Biochemist: The target is a phage tail protein from Campylobacterales.

Target sequence: MKKITINGKEVTVREPKVRDMRAVAHHASEEDKEVHLIANLTGMSVDEIDDLSVQDYKKLQKELHDFLA

Starting antibody Fv, numbered sequentially along each chain: VH: QVQLVQSGAEVKKPGSSVKVSCKASGGTFIMYSIGWVRQAPGQGLEWVGSVDMDDGETNYARKFQGRVTITADKSSNIAYMELTSLRFEDTAVYYCARRRRVPVLAYLSGKSYDRMVWGQGTTVTVSS VL: QSALTQPPSASGSPGQSVTISCTGTYNDIGKRNYVSWYQQHAGKVPKLMIFEVSKRPSGVPDRFSGSKSGNTASLTVSGLQAEDEADYYCSSSPFLDTYIVFGGGTKLTVL

Here is the predicted structure of the unmutated complex.
């Protein structure tokens, strides 16, 4: 698990498991897959993620990249 | 269709400054960066620095730190590169290039078709 | 920042294949998907030939191909033609940062 600050609030990003990857595989766009994957890993709703600043969303991308790279 | 248009050629004296602009048009304008690459006559391609158009964060090649400032105007989708204390060896064609940030899974799996788009180049000549 | 190592020159006869290497570190080549190749004719702007290791932009002939093995990227030009005589540059970039590492360039001569 990794803790980061998003929108002034501490958010825990859980390490992805195979189940998480399979749960998002059906989305047609890579953007939709990523938003839903991040939602699963953080407990945030898709709407909360869609409302994030671009700067905060990039922090979530970094953690996802570090887990999967 | 993304297009980068750069400002026109510049002739400058040693010790002066130059500021080159790069305007992005067409396509989407969120989550991208503008990088600057130069090529002196008869020389190879050399990275100068970059700006993240989303948050304004910069990264400069060590060779240019202290002399280069790269800025972003997010509202107009223009990046600027300013190079100060110009020397004869700064004579070059300066290119801007755009890269869109793609989803992590697309990058890692090779499903991204994101490619860098280059501006037409701006010739900067430093002469006395 | 690091540089990528290319041979300074390469050559081949018309119709043959030539491979140009681009060697870096694991961090600069081995783990990266953003590896590109540019062709530059004398006095012209660089042209993107290969991106993301092996992908060709529209309009680039399929006789240009890219690959990567370990920490070395390769550009292969098959069916060599006179107009392929140019300078070739490799580059790499990380996914999360904005900097670009270039190779020193390879002058390809068509004999």
């Amino acid at each position: 698990m990794k803790k980061i600050t998003i929108n002034g609030k501490e958010v825990t990003v859980r390490e992805p498991k195979v189940r998480d990857m399979r749960a998002v595989a059906h989305h047609a766009s890579e953007e939709d897959k990523e938003v839903h994957l991040i939602a699963n890993l953080t407990g945030m709703s898709v709407d909360e993620i869609d409302d994030l600043s671009v700067q905060d969303y990039k922090k979530l991308q970094k953690e996802l990249h570090d887990f999967l790279a | 269709q993304v297009q980068l248009v750069q400002s026109g050629a510049e002739v400058k004296k040693p010790g002066s400054s130059v500021k080159v602009s790069c305007k992005a048009s067409g396509g989407t304008f969120i989550m991208y960066s503008i990088g600057w690459v130069r090529q002196a006559p008869g020389q190879g391609l050399e990275w100068v620095g970059s700006v993240d158009m989303d948050d304004g964060e910069t990264n400069y090649a060590r060779k240019f730190q202290g002399r280069v400032t790269i800025t972003a105007d997010k509202s107009s989708n223009i990046a600027y590169m300013e190079l100060t204390s110009l020397r004869f060896e700064d004579t070059a064609v300066y290119y801007c290039a755009r890269r869109r940030r793609v989803p992590v899974l697309a990058y890692l799996s090779g499903k991204s078709y994101d490619r860098m788009v280059w501006g037409q180049g701006t010739t900067v000549t430093v002469s006395s | 920042q690091s540089a990528l190592t290319q041979p300074p020159s390469a050559s081949g006869s018309p119709g043959q294949s030539v491979t140009i290497s681009c060697t870096g570190t694991y961090n600069d080549i081995g783990k990266r998907n953003y590896v590109s190749w540019y062709q530059q004719h004398a006095g012209k702007v660089p042209k993107l030939m290969i991106f993301e290791v092996s992908k060709r932009p529209s309009g680039v002939p399929d006789r240009f191909s890219g690959s990567k093995s370990g920490n070395t990227a390769s550009l292969t030009v098959s069916g060599l033609q006179a107009e392929d005589e140019a300078d070739y540059y490799c580059s790499s970039s990380p996914f999360l940062d904005t900097y670009i590492v270039f190779g020193g360039g390879t002058k390809l001569t068509v004999l």

Structural biologist: Every structure and binding outcome here is a computer prediction rather than a measurement.

Biochemist: The first round pairs heavy-chain R101Y with light-chain L96M. The arginine lies against target Q61 and the similarly charged K58, the leucine against target K62 and H65. Would these edits hurt binding?

Structural biologist: Yes, they're predicted to hurt, so the start remains the working design. The tyrosine only grazes target Q61, and the methionine only grazes K58 and Q61. Light-chain Y34 gains a hydrogen bond to target H65, but heavy-chain D55 loses its salt bridge to target K58. The looser packing may outweigh any relief from charge repulsion.

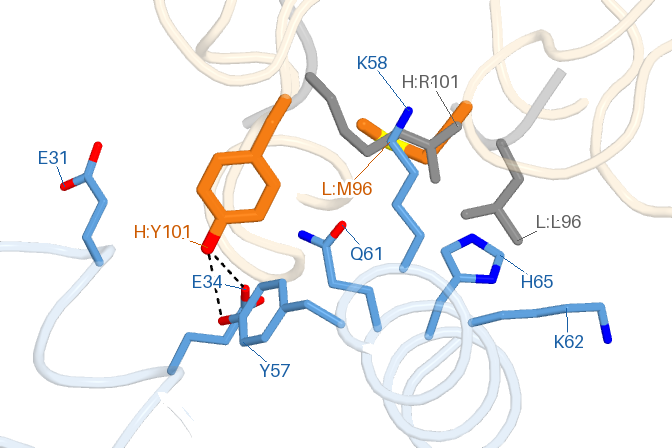
Heavy-chain R101Y and light-chain L96M near target K58, Q61, K62 and H65, with old side chains gray, new ones orange and target residues blue. Throughout, dashed lines are the polar contacts of just the one model drawn; some don't hold up in repeat predictions, and the text doesn't count them.

Biochemist: How do heavy-chain F29S and light-chain V35I affect recognition? Neither original residue has a steady hold on the target.

Structural biologist: Predicted recognition improves, and both edits enter the working design. The new residues make no steady target contact either, so contacts don't explain the gain.

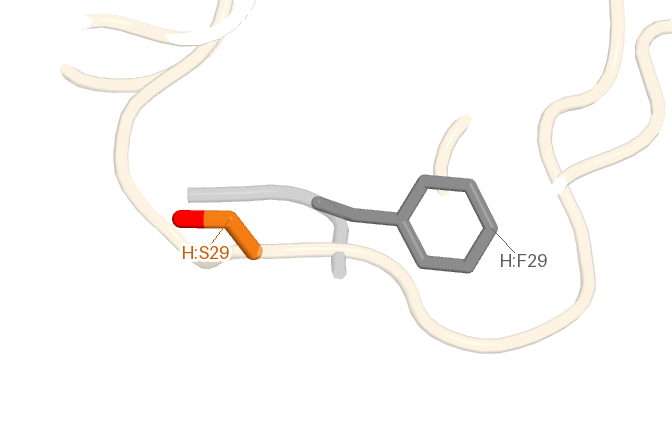
Heavy-chain F29S, with no target residue close enough to draw.

Biochemist: In heavy-chain CDR3, L105 rests on target M21 and L68, and L108 on target L68 and A69. Is the variant with L105R and L108N worse than the working design?

Structural biologist: Yes, it's predicted to be far worse, with no reliable placement on the target. Both leucines cover a hydrophobic patch, where charged or polar groups would probably shed water without finding partners. The leucines stay.

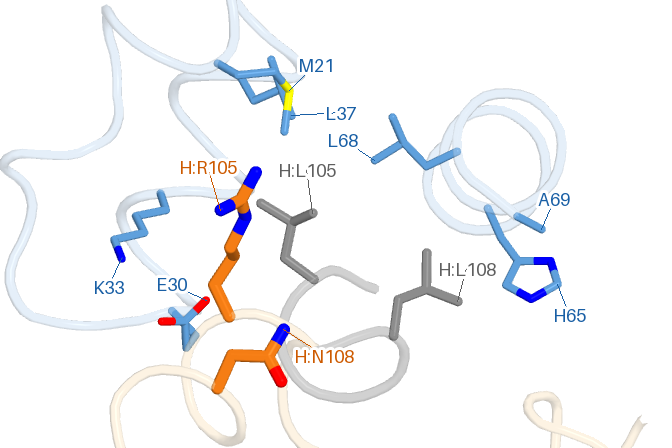
Heavy-chain L105R and L108N, overlaid on the earlier pose, near target M21, L68 and A69.

Biochemist: Heavy-chain R100 just brushes target E31, and heavy-chain Y113 has no steady target contact. Do R100Y and Y113K weaken the interaction?

Structural biologist: Yes, the modelled interaction weakens, so neither is kept. Neither replacement engages the target steadily, and heavy-chain E57 loses a salt bridge to target K58. The arginine may offer useful attraction to the acidic E31, though the edits can't be separated.

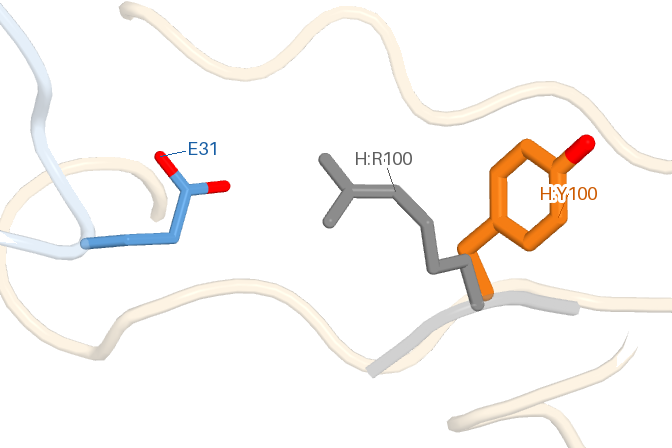
Heavy-chain R100Y beside target E31.

Biochemist: Would heavy-chain P103Y with L105H hurt how the binder sticks? The proline sits against target E30, E31 and E34, the leucine against target M21 and L68.

Structural biologist: Yes, it's predicted to hurt badly, and the pair is dropped. No dependable arrangement of the complex emerges. Proline may brace the loop, and histidine is probably too polar to replace leucine on that patch.

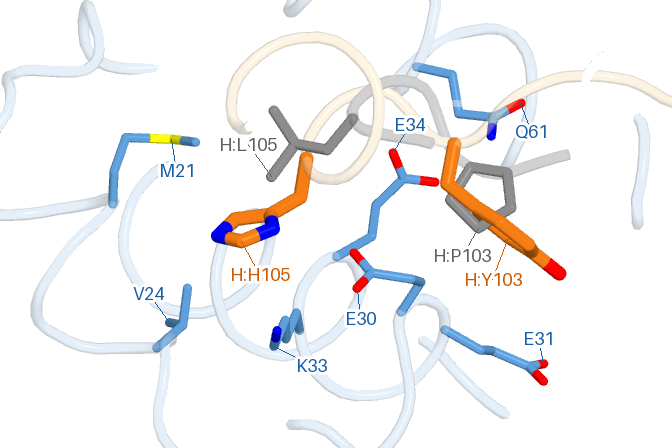
Heavy-chain P103Y and L105H near target M21, E30, E31 and E34.

Biochemist: Help me understand heavy-chain D55N with Y107A. The aspartate touches target Q55 and forms a salt bridge with K58, while the tyrosine leans on target H65.

Structural biologist: Predicted recognition suffers greatly, and the binder's position becomes uncertain. Asparagine removes a negative charge and alanine removes an aromatic ring, so either loss could be responsible. The working design is unchanged.

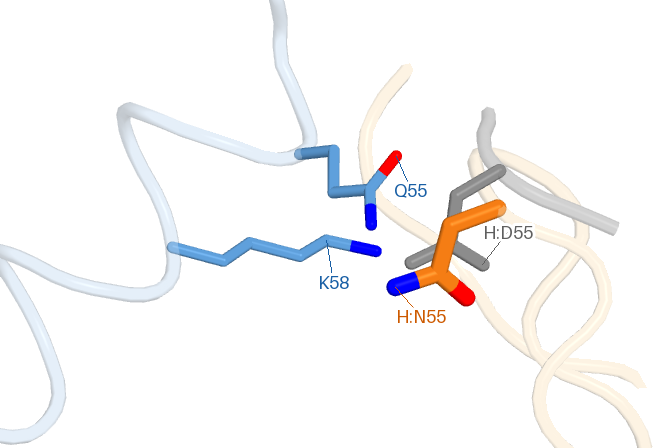
Heavy-chain D55N beside target Q55 and K58.

Biochemist: Heavy-chain E57 forms a salt bridge with target K58, and heavy-chain R100 skims target E31. Is a variant carrying E57Y and R100H a worse binder?

Structural biologist: Yes, it's computed to be worse and is set aside. The tyrosine settles against target Q55, and the histidine makes no steady contact. Target K58 also loses its bridge to heavy-chain D55, and light-chain F95 leaves target H65. Poorer charge pairing around K58 is a plausible contributor.

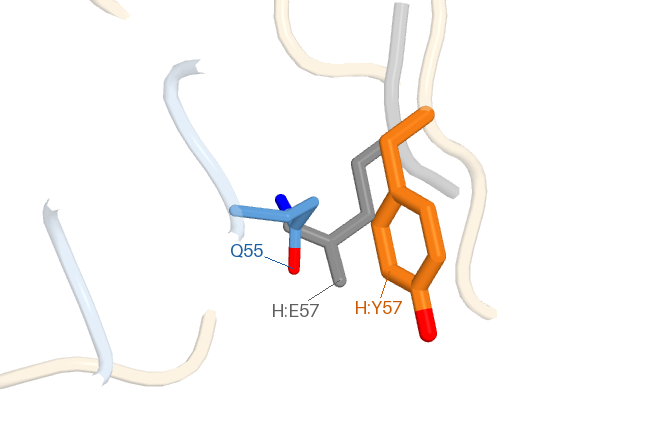
Heavy-chain E57Y beside target Q55, with the old binder overlaid on the new pose.

Biochemist: Heavy-chain R101 presses against target K58, positive beside positive, and heavy-chain A106 against target E30. Do R101E and A106N weaken the interaction?

Structural biologist: Yes, the predicted interaction weakens sharply, leaving no trustworthy pose, and both are rejected. Glutamate looks like a natural partner for lysine, but arginine's long reach may matter more here. Alternatively, asparagine may crowd the space that alanine fits.

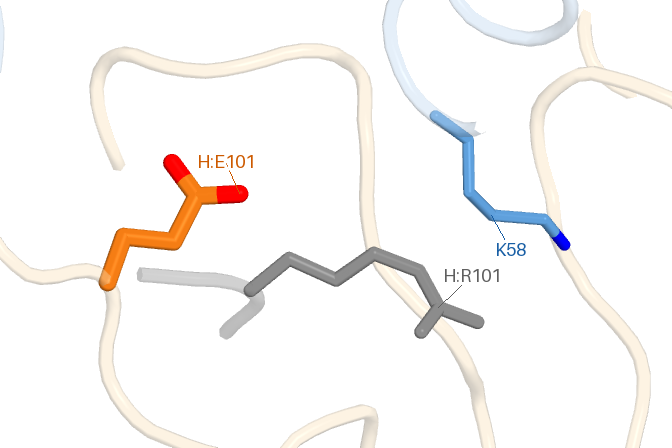
Heavy-chain R101E beside target K58, overlaid on the earlier pose.

Biochemist: Would heavy-chain R101K with Y107S hurt? Those positions currently rest on target K58 and H65, respectively.

Structural biologist: Yes, a large loss is predicted, without a convincing docked structure, so neither carries forward. Lysine keeps the charge but lacks arginine's flat, hydrogen-bonding tip. Serine leaves little to lie against the histidine, which alone might explain the loss.

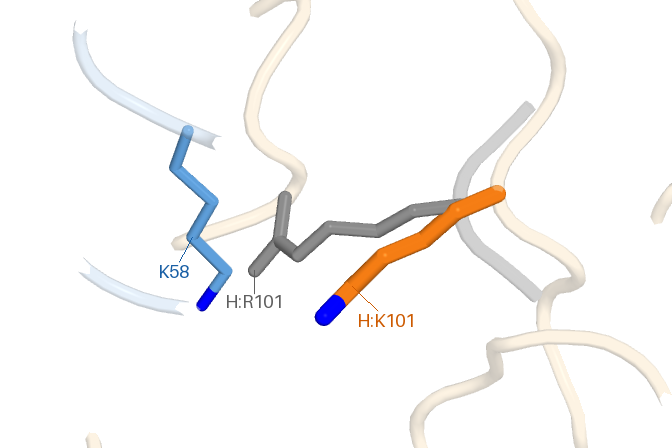
Heavy-chain R101K beside target K58.

Biochemist: What happens to recognition with heavy-chain D54F and Y107R? The aspartate contacts target V54, and the tyrosine contacts target H65.

Structural biologist: It suffers severely in the prediction, which can't place the binder with confidence. Phenylalanine might suit a valine chemically yet be too bulky here, and arginine may be a poor substitute for the tyrosine ring. Both originals remain.

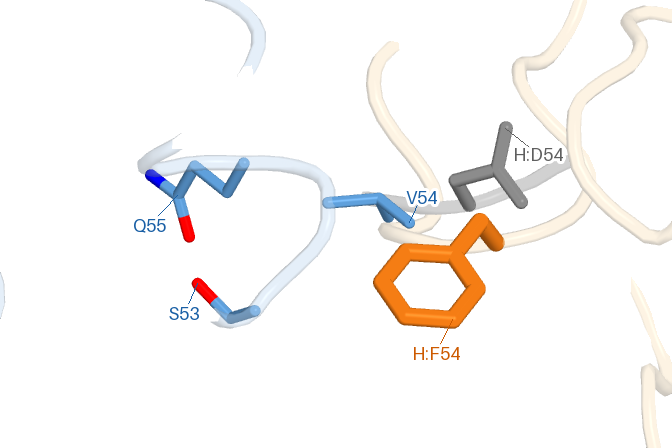
Heavy-chain D54F near target S53, V54 and Q55, overlaid on the earlier pose.

Biochemist: Heavy-chain I30 lightly touches target V54, and light-chain F95 sits against target H65. Is heavy-chain I30R with light-chain F95L worse than the working design?

Structural biologist: Yes, far worse by prediction, so it's discarded. The arginine finds no steady partner, the leucine hardly reaches target H65, and heavy-chain V102 loses its backbone hydrogen bond to target Q61. Heavy-chain K111 gains a salt bridge to target E30, apparently without compensating. I suspect H65 prefers a flat aromatic neighbor.

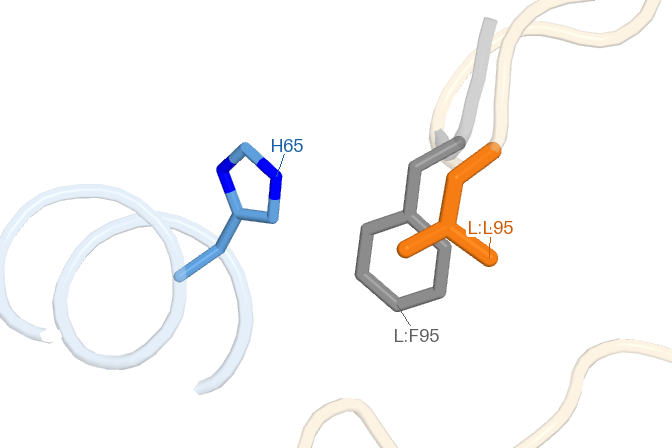
Light-chain F95L beside target H65.

Biochemist: Does heavy-chain P103Y with L108Y weaken the interaction? The proline meets target E30, E31 and E34, and the leucine covers target L68 and A69.

Structural biologist: Yes, the computed interaction is much weaker, and neither edit survives. Heavy-chain Y103 hydrogen-bonds to target E31, and heavy-chain Y108 to target H65, but contacts from these positions to E30 and A69 disappear. Target K58 trades its bridges to heavy-chain D55 and E57 for one to D54. The larger rings may shift the loop at a cost the new bonds can't repay.

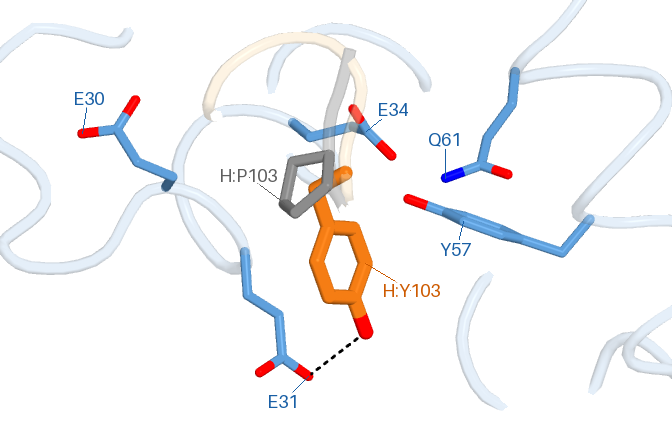
Heavy-chain P103Y near target E30, E31, E34, Y57 and Q61.

Biochemist: Would heavy-chain Y113Q with light-chain L96D hurt? The tyrosine has no steady target contact, and the leucine lies against target K62.

Structural biologist: No, it's actually predicted to help, and both join the working design. Light-chain D96 forms a salt bridge with target K62, while the glutamine has no steady partner. Heavy-chain D54 replaces D55 and E57 in bridging to target K58, heavy-chain K111 pairs with target E30, and heavy-chain R101's charge no longer crowds K58. Giving K62 an opposite charge, which methionine couldn't do, is the likeliest explanation, though neither edit is tested alone.

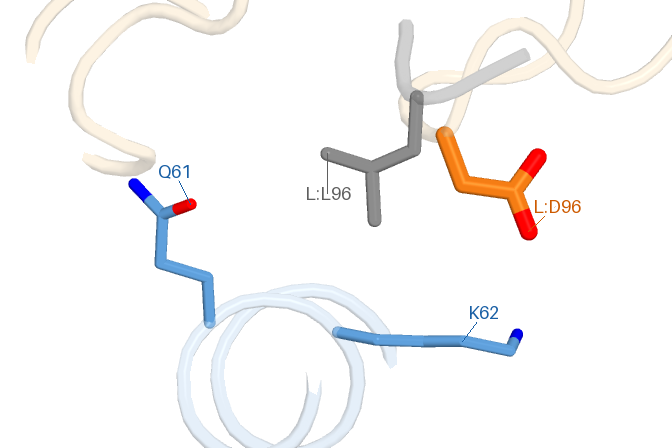
Light-chain L96D beside target Q61 and K62.

Biochemist: How is recognition affected by heavy-chain Y107W with light-chain N33A? The tyrosine rests on target H65, and the asparagine has no steady target contact.

Structural biologist: Modelled recognition suffers, so the working design stands. Tryptophan only brushes target H65, and alanine makes no steady contact. Alongside the alanine, serine and arginine variants at heavy-chain 107, this suggests that tyrosine's particular size and shape matter.

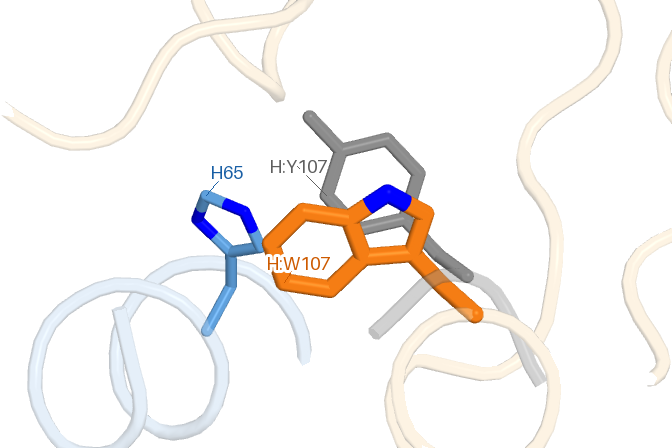
Heavy-chain Y107W beside target H65.

Biochemist: Heavy-chain R101 now lies along target K58 and Q61, hydrogen-bonding to Q61 and the K58 backbone. Heavy-chain V104 nestles against target Q61, L64 and H65, with a backbone hydrogen bond to E34. Is R101A with V104I worse?

Structural biologist: Yes, it's predicted to be far worse, with no credible pose, and is left behind. Alanine can't supply the arginine's hydrogen bonds, and isoleucine's extra carbon may overfill the valine's site.

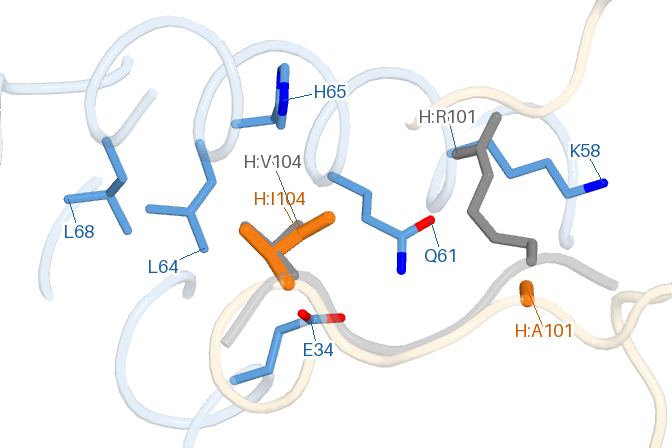
Heavy-chain R101A and V104I near target E34, K58, Q61, L64 and H65.

Biochemist: Which design comes out best overall?

Structural biologist: The one carrying heavy-chain F29S and Y113Q with light-chain V35I and L96D. Its predicted binding is far better than the start's, with moderate confidence in the interface.

Final sequences: VH: QVQLVQSGAEVKKPGSSVKVSCKASGGTSIMYSIGWVRQAPGQGLEWVGSVDMDDGETNYARKFQGRVTITADKSSNIAYMELTSLRFEDTAVYYCARRRRVPVLAYLSGKSQDRMVWGQGTTVTVSS VL: QSALTQPPSASGSPGQSVTISCTGTYNDIGKRNYISWYQQHAGKVPKLMIFEVSKRPSGVPDRFSGSKSGNTASLTVSGLQAEDEADYYCSSSPFDDTYIVFGGGTKLTVL

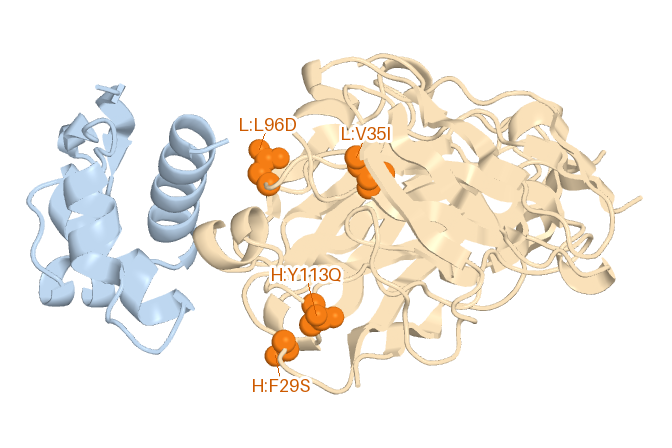
The final complex, with the target pale blue, the binder pale orange and side chains that differ from the start as orange spheres.

Biochemist: So what does this target want from a binder?

Structural biologist: The predictions favor a closely fitted heavy-chain CDR3 on a largely helical surface. In that loop, they favor long, hydrogen-bonding R101 against target K58 and Q61, compact P103 and A106 by target E30, and leucines at 105 and 108 over target M21 and L68. Heavy-chain V102 and V104 add backbone hydrogen bonds to target Q61 and E34.

Target H65 appears to want aromatic neighbors, heavy-chain Y107 and light-chain F95. Opposite charges complete the modelled interface: heavy-chain D52 and D54 for target K58, light-chain D96 for target K62, and heavy-chain K111 for target E30.

The predictions argue against polar groups on the hydrophobic patch, extra bulk at the loop tip, and replacing heavy-chain R101 or Y107. Since every round combines edits, those preferences for individual positions remain inferences.